A nanobody against a cyanobacterial plasmid stabilization protein

The target was a plasmid stabilization system protein from Cyanophyceae, possibly a single domain of it. The site was a mostly helical surface bordered by a strand, and the binder was a nanobody (VHH) of 116 residues.

Target sequence: MAKNIVFTPEAEDDSDQGYFWYESKKIGLGREFLTAVDACLQRISRNPRIYQTIYKDYRRAVVRRFPYSILYEETTTEVIVYAVFNSRQDPDKWRDRLQ

Starting nanobody: QVQLVESGGGLVRTGGSLRLSCAASGSDLDEMYEKWYRQAPGLQREWIATIFPSFLVGYASSVEGRFTGSRENEETVYLYLNNLEPEDTAVYYCEVRVQPDPEYYWGQGTQVTVSS

Modelled complex:
């Protein structure tokens, strides 16, 4: 039942940047960040409609324990992740990425 | 230190399939986080898949539906390449991140060649 997860190149880069930023704050914190992102993606994959749309068909999932969110869209065959962004410091990062 | 060996590449015809593997060895390999990249001659390295600790896989759109990532255990991951096309010809690399080292670990890569 879980749908495949596709990342845009920008979203994959977001995840990398978050990892390195947290790892630079404390050894191991980057791993905790990726684990939280992983858990969020699992929830989205199992039930893409669990989070409300915030703009058109795009939805925002909350990453637990970190001030991050995942912006995504469900298509017929997959979930497309457009952004993994700090929702407190950069809440509109995703807007330039949408069509 | 972590050592990586990618394997499973080879020559196949268009429409063929291969299974690539990435075997890691080292002193601390718990909950490794793996990415697959490929690099064709004269081109920049292209990210194609990320395998998360839960074994969830995120794909680049260029390979979604044709490639499937999986983890056998803490030390070994696979990338199944199906419906291969000449454009998939590249050296395929596994990249691993391991605590507490902030650097990436790479193998030497495995060549995939798809003939028409």
């Amino acid at each position: 039942m879980a749908k495949n997860i596709v990342f845009t190149p920008e979203a994959e880069d977001d995840s990398d940047q978050g990892y390195f930023w947290y790892e630079s704050k404390k050894i191991g914190l980057g791993r905790e960040f990726l684990t939280a992102v992983d858990a969020c993606l699992q929830r989205i994959s199992r039930n893409p409609r669990i989070y409300q749309t915030i703009y058109k068909d795009y939805r925002r999932a909350v990453v637990r324990r970190f001030p991050y969110s995942i912006l995504y869209e469900e298509t017929t065959t997959e979930v497309i992740v457009y952004a993994v962004f700090n929702s407190r410091q950069d809440p509109d990062k995703w807007r330039d990425r949408l069509q | 230190q972590v050592q990586l060996v990618e394997s499973g590449g080879g020559l196949v015809r268009t429409g063929g399939s291969l299974r690539l593997s990435c075997a890691a060895s080292g002193s601390d390999l718990d909950e490794m986080y793996e990415k697959w990249y490929r690099q064709a001659p004269g081109l920049q390295r292209e990210w194609i898949a990320t395998i998360f600790p839960s074994f969830l896989v995120g794909y680049a759109s260029s390979v979604e539906g044709r490639f499937t990532g999986s983890r056998e255990n803490e030390e070994t991951v696979y990338l199944y390449l199906n419906n291969l096309e000449p454009e998939d010809t590249a050296v395929y690399y596994c990249e691993v991140r391991v605590q507490p080292d902030p650097e990436y670990y790479w193998g030497q890569g495995t060549q995939v060649t798809v003939s028409s």

Numbering is sequential along each chain and follows no antibody scheme. The target's strand contributed I5, V6 and F7. One helical stretch offered acidic E12 and D16 and aromatic Y19 and F20, and another ran from R31 through L34, D38 and L41 to Q42. All structures and binding changes here were computed, and none was confirmed by measurement. Each candidate was made from, and compared with, the best design so far, called the parent sequence.

1. P53N replaced a CDR2 proline that only grazed target R31 and D38. With this edit, binding was predicted to weaken greatly. No reliable bound pose emerged. Since the proline made so little contact, its value probably lay in restricting the shape of the loop, which the more flexible asparagine would do less well.

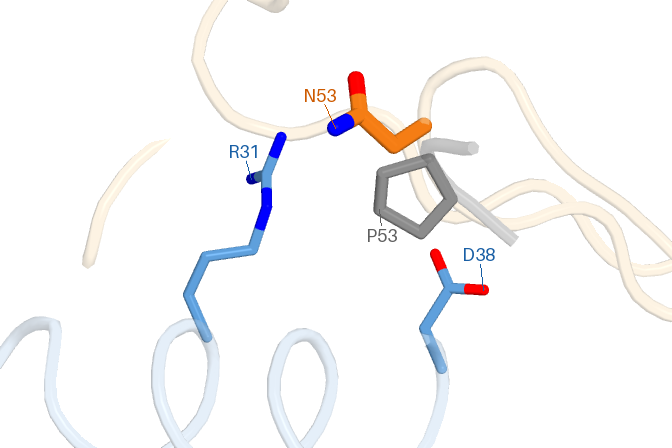
P53N near target R31 and D38, with the variant laid onto the parent's pose, the old side chain gray, the new one orange and target residues blue. These views use one predicted model apiece and draw its polar contacts as dashes; the description keeps to bonds found in a majority of the models.

2. S54G/R97G removed two side chains. In CDR2, S54 had hydrogen-bonded to target D38 and Q42; in CDR3, R97 had formed a salt bridge with target D16 and rested against Y19 and F20. This variant was predicted to bind far less tightly than the parent sequence. It could not be placed with confidence. Lost contacts and looser loops may both have mattered, but the effects of the two edits could not be separated.

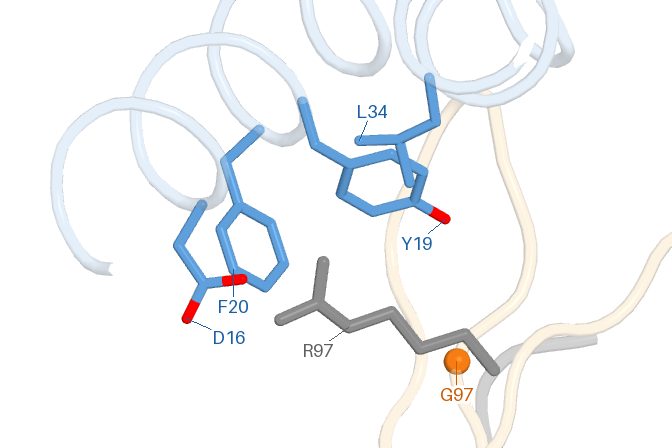
R97G with target D16, Y19, F20 and L34, the variant laid onto the parent's pose.

3. G58T added a side chain in CDR2, where glycine had scarcely reached target I5 and F7. Relative to the parent sequence, it made the predicted interaction stronger. T58 packed against both residues, although binder F52 lost contact with F7 and binder L56 with Q42. Threonine favors extended backbones and carries a methyl group, so it plausibly suited this hydrophobic strand edge. G58T was carried forward.

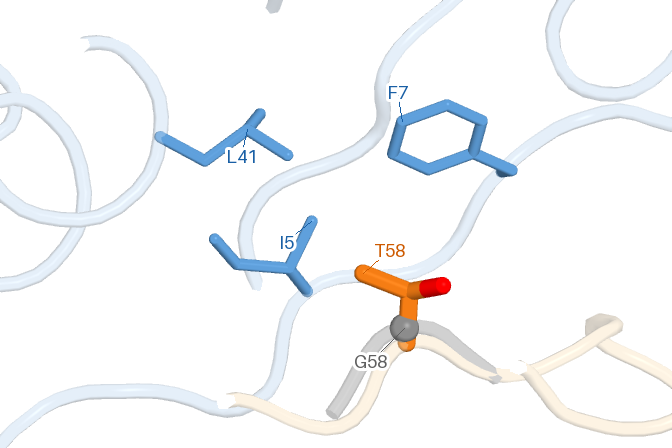
G58T beside target I5, F7 and L41.

4. L56A shortened a CDR2 leucine that lay against target I5 and L41. When this edit was made, recognition of the target was expected to deteriorate sharply. The variant had no dependable pose. The leucine seems to have joined the target's strand and helix into one hydrophobic contact, across a distance alanine could not span.

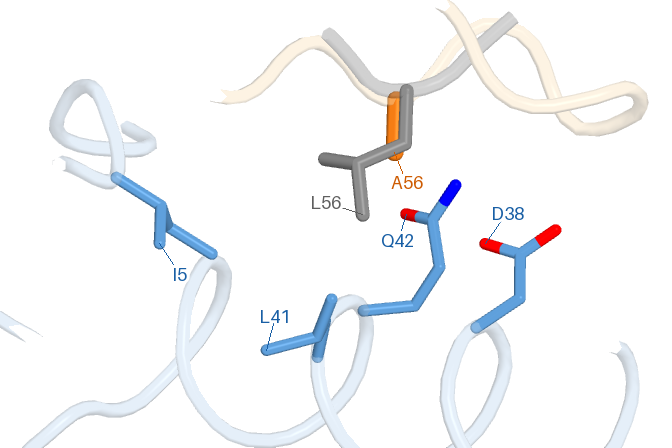
L56A with target I5, D38, L41 and Q42.

5. K35T replaced the lysine at the end of CDR1, which formed salt bridges with target E12 and D16. With threonine introduced, binding was predicted to become much weaker. No convincing complex was obtained. Short and neutral, threonine could supply neither the reach nor the charge of lysine, and probably left these acidic groups poorly compensated.

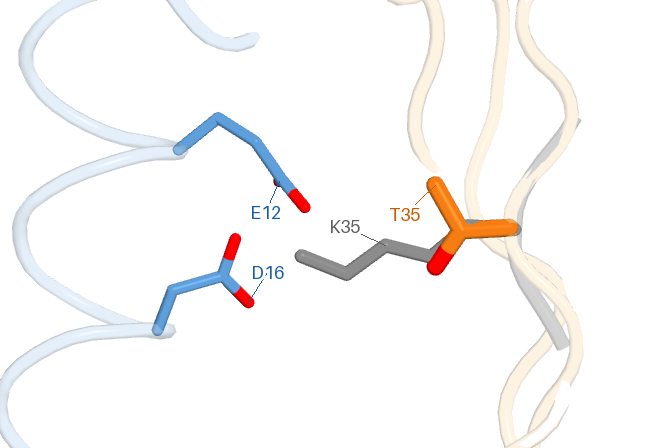
K35T facing target E12 and D16, the variant laid onto the parent's pose.

6. E31D shortened a CDR1 glutamate that both packed against target R31 and formed a salt bridge with it. The variant was predicted to bind about as tightly as the parent sequence. Aspartate kept the salt bridge and gave up the packing, suggesting that charge mattered more here than length. The edit was not kept.

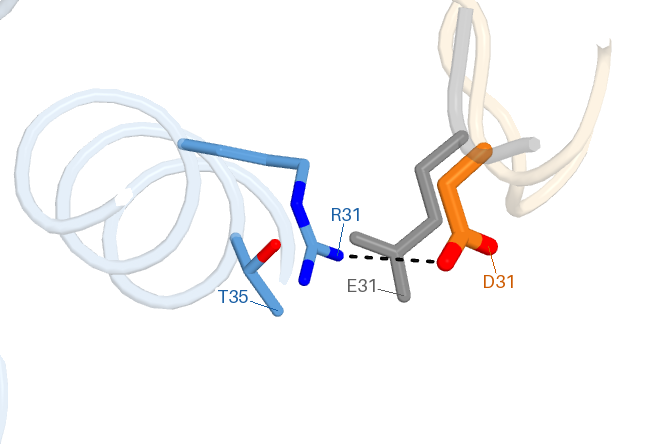
E31D beside target R31 and T35.

7. S54R put a long, positive side chain in place of the serine that hydrogen-bonded to target D38 and Q42. Compared with the parent sequence, it made the modelled interaction far weaker. The nanobody took a different pose, with R54 pairing with target D16 and lying against Y19 and F20, the patch previously held by binder R97. An acidic neighbor such as D38 might seem to invite arginine, but the original arrangement apparently did not accommodate it well.

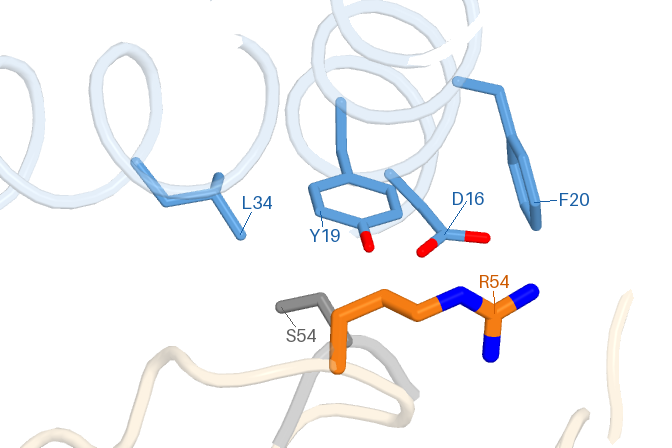
S54R with target D16, Y19, F20 and L34, the old binder laid onto the new pose.

8. E31R reversed the charge of the binder glutamate paired with target R31. With this edit made, predicted recognition deteriorated severely. No trustworthy pose was found. An attraction had presumably become a repulsion between arginines, a reading consistent with the tolerance for aspartate in candidate 6.

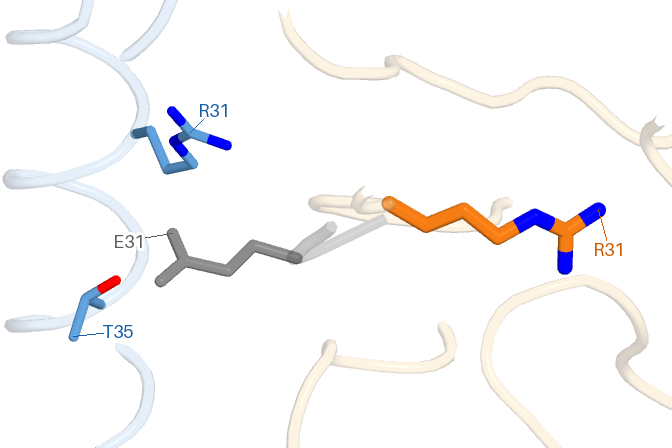
E31R near target R31 and T35, the variant laid onto the parent's pose.

9. L56F enlarged the leucine that touched target I5 and L41. With phenylalanine in place, binding was predicted to weaken markedly. Yet F56 kept those contacts and also reached target Q42 and S45, so the contacts alone did not explain the result. Taken with candidate 4, it suggested that the position needed a particular shape, which a rigid ring may have matched poorly.

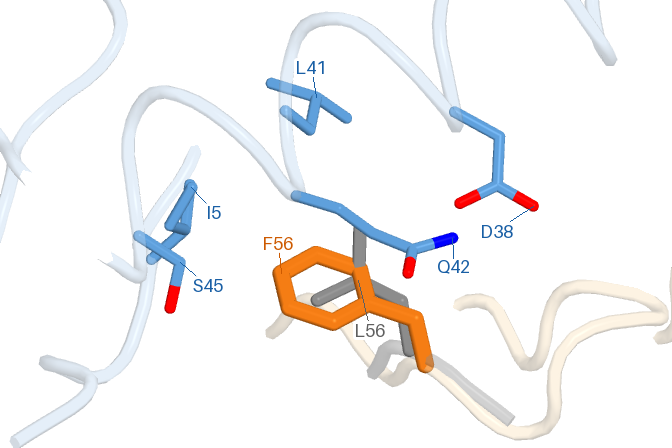
L56F with target I5, D38, L41, Q42 and S45.

10. Y104P replaced a CDR3 tyrosine that, in this parent sequence, only brushed target D16. The variant was predicted to bind more tightly than its parent. P104 packed against target F20. Proline rings often sit well on aromatic faces, and the restricted backbone may also have steadied CDR3. Y104P joined G58T in the parent sequence.

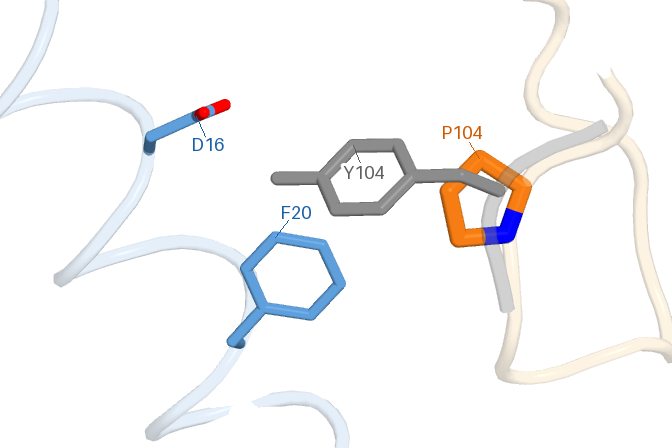
Y104P near target D16 and F20.

11. L56A was tried again in the updated parent sequence, where the leucine packed against target L41. Relative to that parent, it made the predicted interaction much weaker. A56 made only glancing contact with target D38 and Q42, and binder P104 came away from F20. Losing the leucine thus appeared to unsettle even a distant part of the interface.

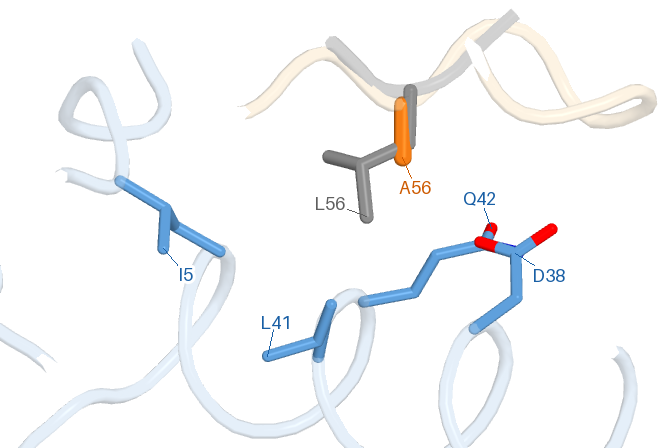
L56A in the updated parent, with target I5, D38, L41 and Q42.

12. R97I placed a branched hydrocarbon where arginine had paired with target D16 and packed on Y19 and F20. When it was made, recognition was expected to deteriorate. I97 kept contact with Y19 alone, while binder E31 gained packing against target R31. Arginine probably suited this spot because its charged tip served the acid while its long stem served the aromatic rings; isoleucine could do only part of that.

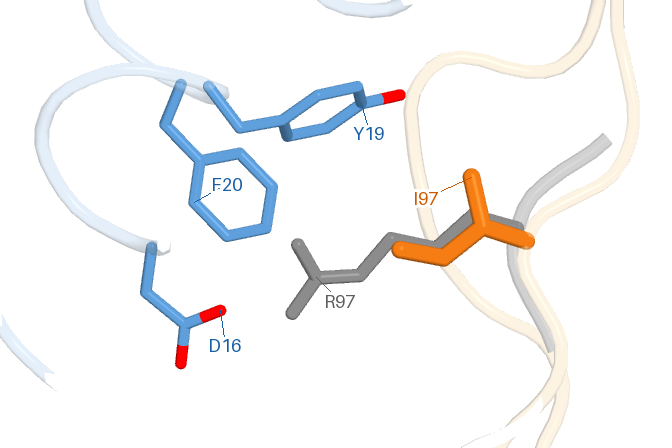
R97I with target D16, Y19 and F20.

13. Y59E changed a CDR2 residue whose backbone hydrogen-bonded to the backbone of target I5 and F7. With glutamate introduced, binding was predicted to weaken greatly. The backbone pairing survived, but binder E64, in the framework, lost its hydrogen bond to target N4 and its packing on N4 and V6. The tyrosine may have supported that neighboring segment, or the new negative charge may have repelled E64.

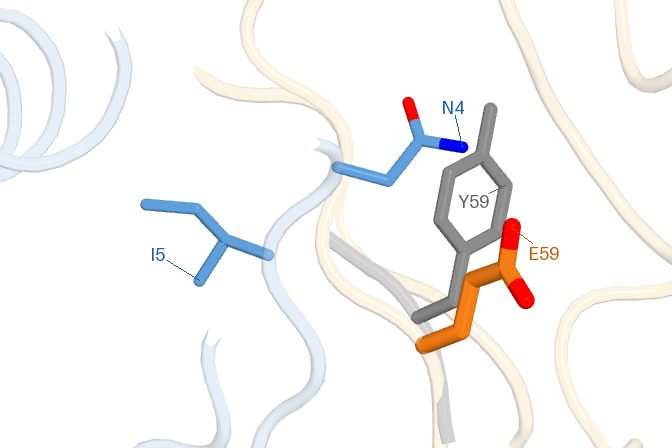
Y59E beside target N4 and I5.

14. F52W enlarged a CDR2 aromatic residue that rested on target D38 and L41. The variant was predicted to bind more tightly than the parent sequence. W52 retained those contacts and extended to target F7, L34 and V37. The larger ring system likely filled a hydrophobic hollow between strand and helix that phenylalanine had only partly occupied. F52W was carried forward.

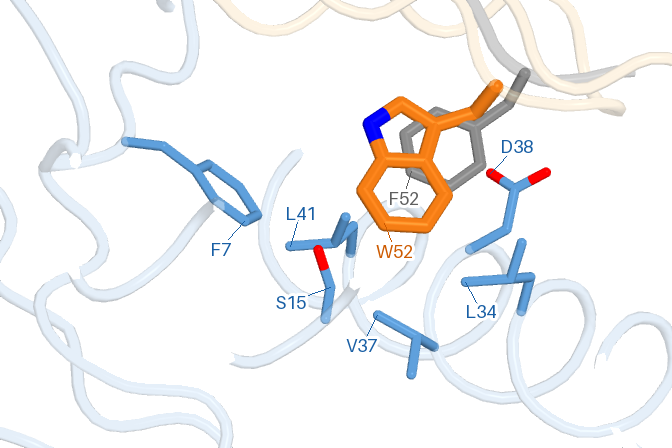
F52W among target F7, S15, L34, V37, D38 and L41.

15. P53N/L56M changed both the proline, then in faint contact with target D38, and the leucine lying against target I5 and L41. Relative to the parent sequence, the pair made the computed interaction far weaker. N53 hydrogen-bonded to target Y19, M56 touched D38 instead of the hydrophobic patch, and binder S54 lost its hydrogen bond to Q42. CDR2 seemed to have been displaced. P53N had fared badly alone, so this result said little about methionine itself.

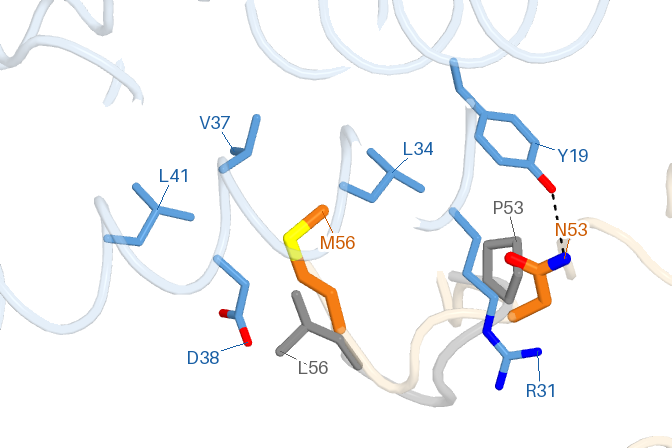
P53N/L56M with target Y19, R31, L34, V37, D38 and L41, the old binder laid onto the new pose.

16. S54L/P102G replaced the serine hydrogen-bonded to target D38 and Q42, along with a CDR3 proline that skimmed target F20. With both edits made, recognition was predicted to improve. L54 packed on target T35, D38 and A39 while its backbone hydrogen-bonded to D38 and Q42; G102 lay only loosely near Y19, F20 and E23. Binder Q99 lost its packing on target R31, but binder D30 gained a salt bridge to R31 and a hydrogen bond to Y19, despite approaching the like-charged E23. Added helix packing or a more flexible CDR3 could have been responsible, and neither edit was tested alone. Both were carried forward.

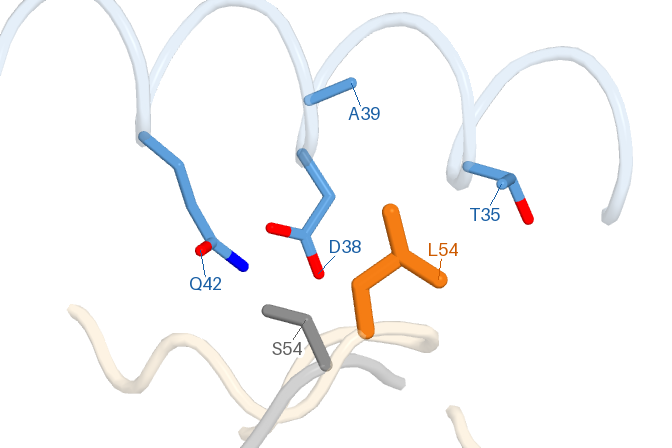
S54L against target T35, D38, A39 and Q42.

17. D30Q/Y59F neutralized the CDR1 aspartate that engaged target R31 and Y19 near E23, and removed the hydroxyl from the tyrosine whose backbone paired with target I5 and F7. With these edits introduced, binding was predicted to weaken substantially. Q30 made no lasting contact, and F59 paired only with F7. Binder L56 left target I5, P100 left I27, and R97 moved from Y19 to F20, while E31 gained packing on target R31. The lost salt bridge and the loosened strand pairing were both plausible causes.

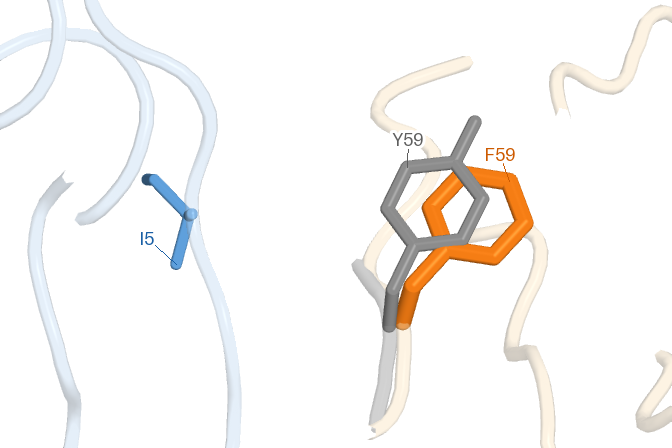
Y59F beside target I5.

18. Y33F removed the hydroxyl from a CDR1 tyrosine that hydrogen-bonded to target D16 and packed on L34. The variant was predicted to bind far less tightly than the parent sequence. The pose shifted, leaving F33 against target D16, Y19 and F20, and binder D30 lost its bonds to Y19 and R31. New contacts from binder E31, W47 and T50, to target R31, P9 and E12 respectively, did not compensate. The hydroxyl had probably both satisfied D16 and held the nanobody in register.

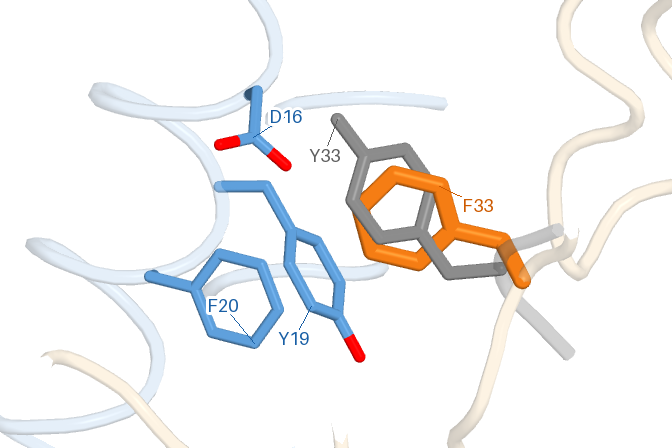
Y33F with target D16, Y19 and F20, the old binder laid onto the new pose.

The best design overall was candidate 16, carrying F52W/S54L/T58 in CDR2, the last from G58T, together with P102G/Y104P in CDR3. Its modelled interface was confident, and it was predicted to bind far better than the starting nanobody.

Final sequence: QVQLVESGGGLVRTGGSLRLSCAASGSDLDEMYEKWYRQAPGLQREWIATIWPLFLVTYASSVEGRFTGSRENEETVYLYLNNLEPEDTAVYYCEVRVQPDGEPYWGQGTQVTVSS

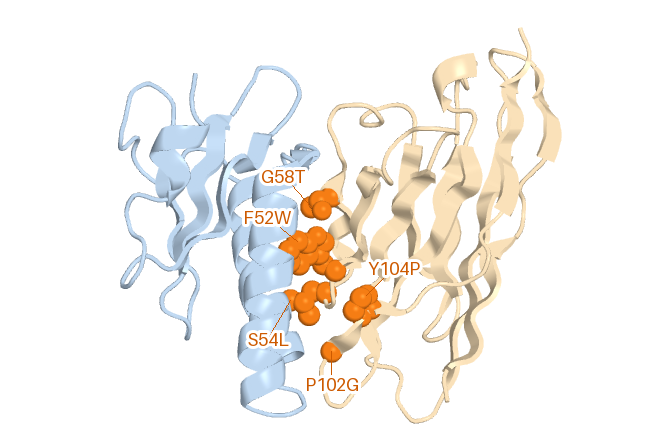
The whole final complex, with the target pale blue, the binder pale orange and side chains that differ from the start as orange spheres.

For this target, the predictions favor a closely fitted CDR2 over the hydrophobic surface around I5, F7, L34, V37 and L41. On the binder, that means a large aromatic at 52, proline at 53, leucine at 56, threonine at 58 and tyrosine at 59, where the backbone pairs with the target's strand. Leucine at 54 and glycine at 102 are supported only as a pair. Proline is favored at 104, although it made no steady contact in the final model.

The predictions also favor matching the target's charges: binder K35 against E12 and D16, binder R97 and the Y33 hydroxyl against D16, and acidic residues at binder positions 31 and, less certainly, 30 near target R31. They argue against shrinking or enlarging L56, replacing P53 with asparagine, putting arginine at 31 or 54 or glutamate at 59, and removing any of the polar groups that meet D16.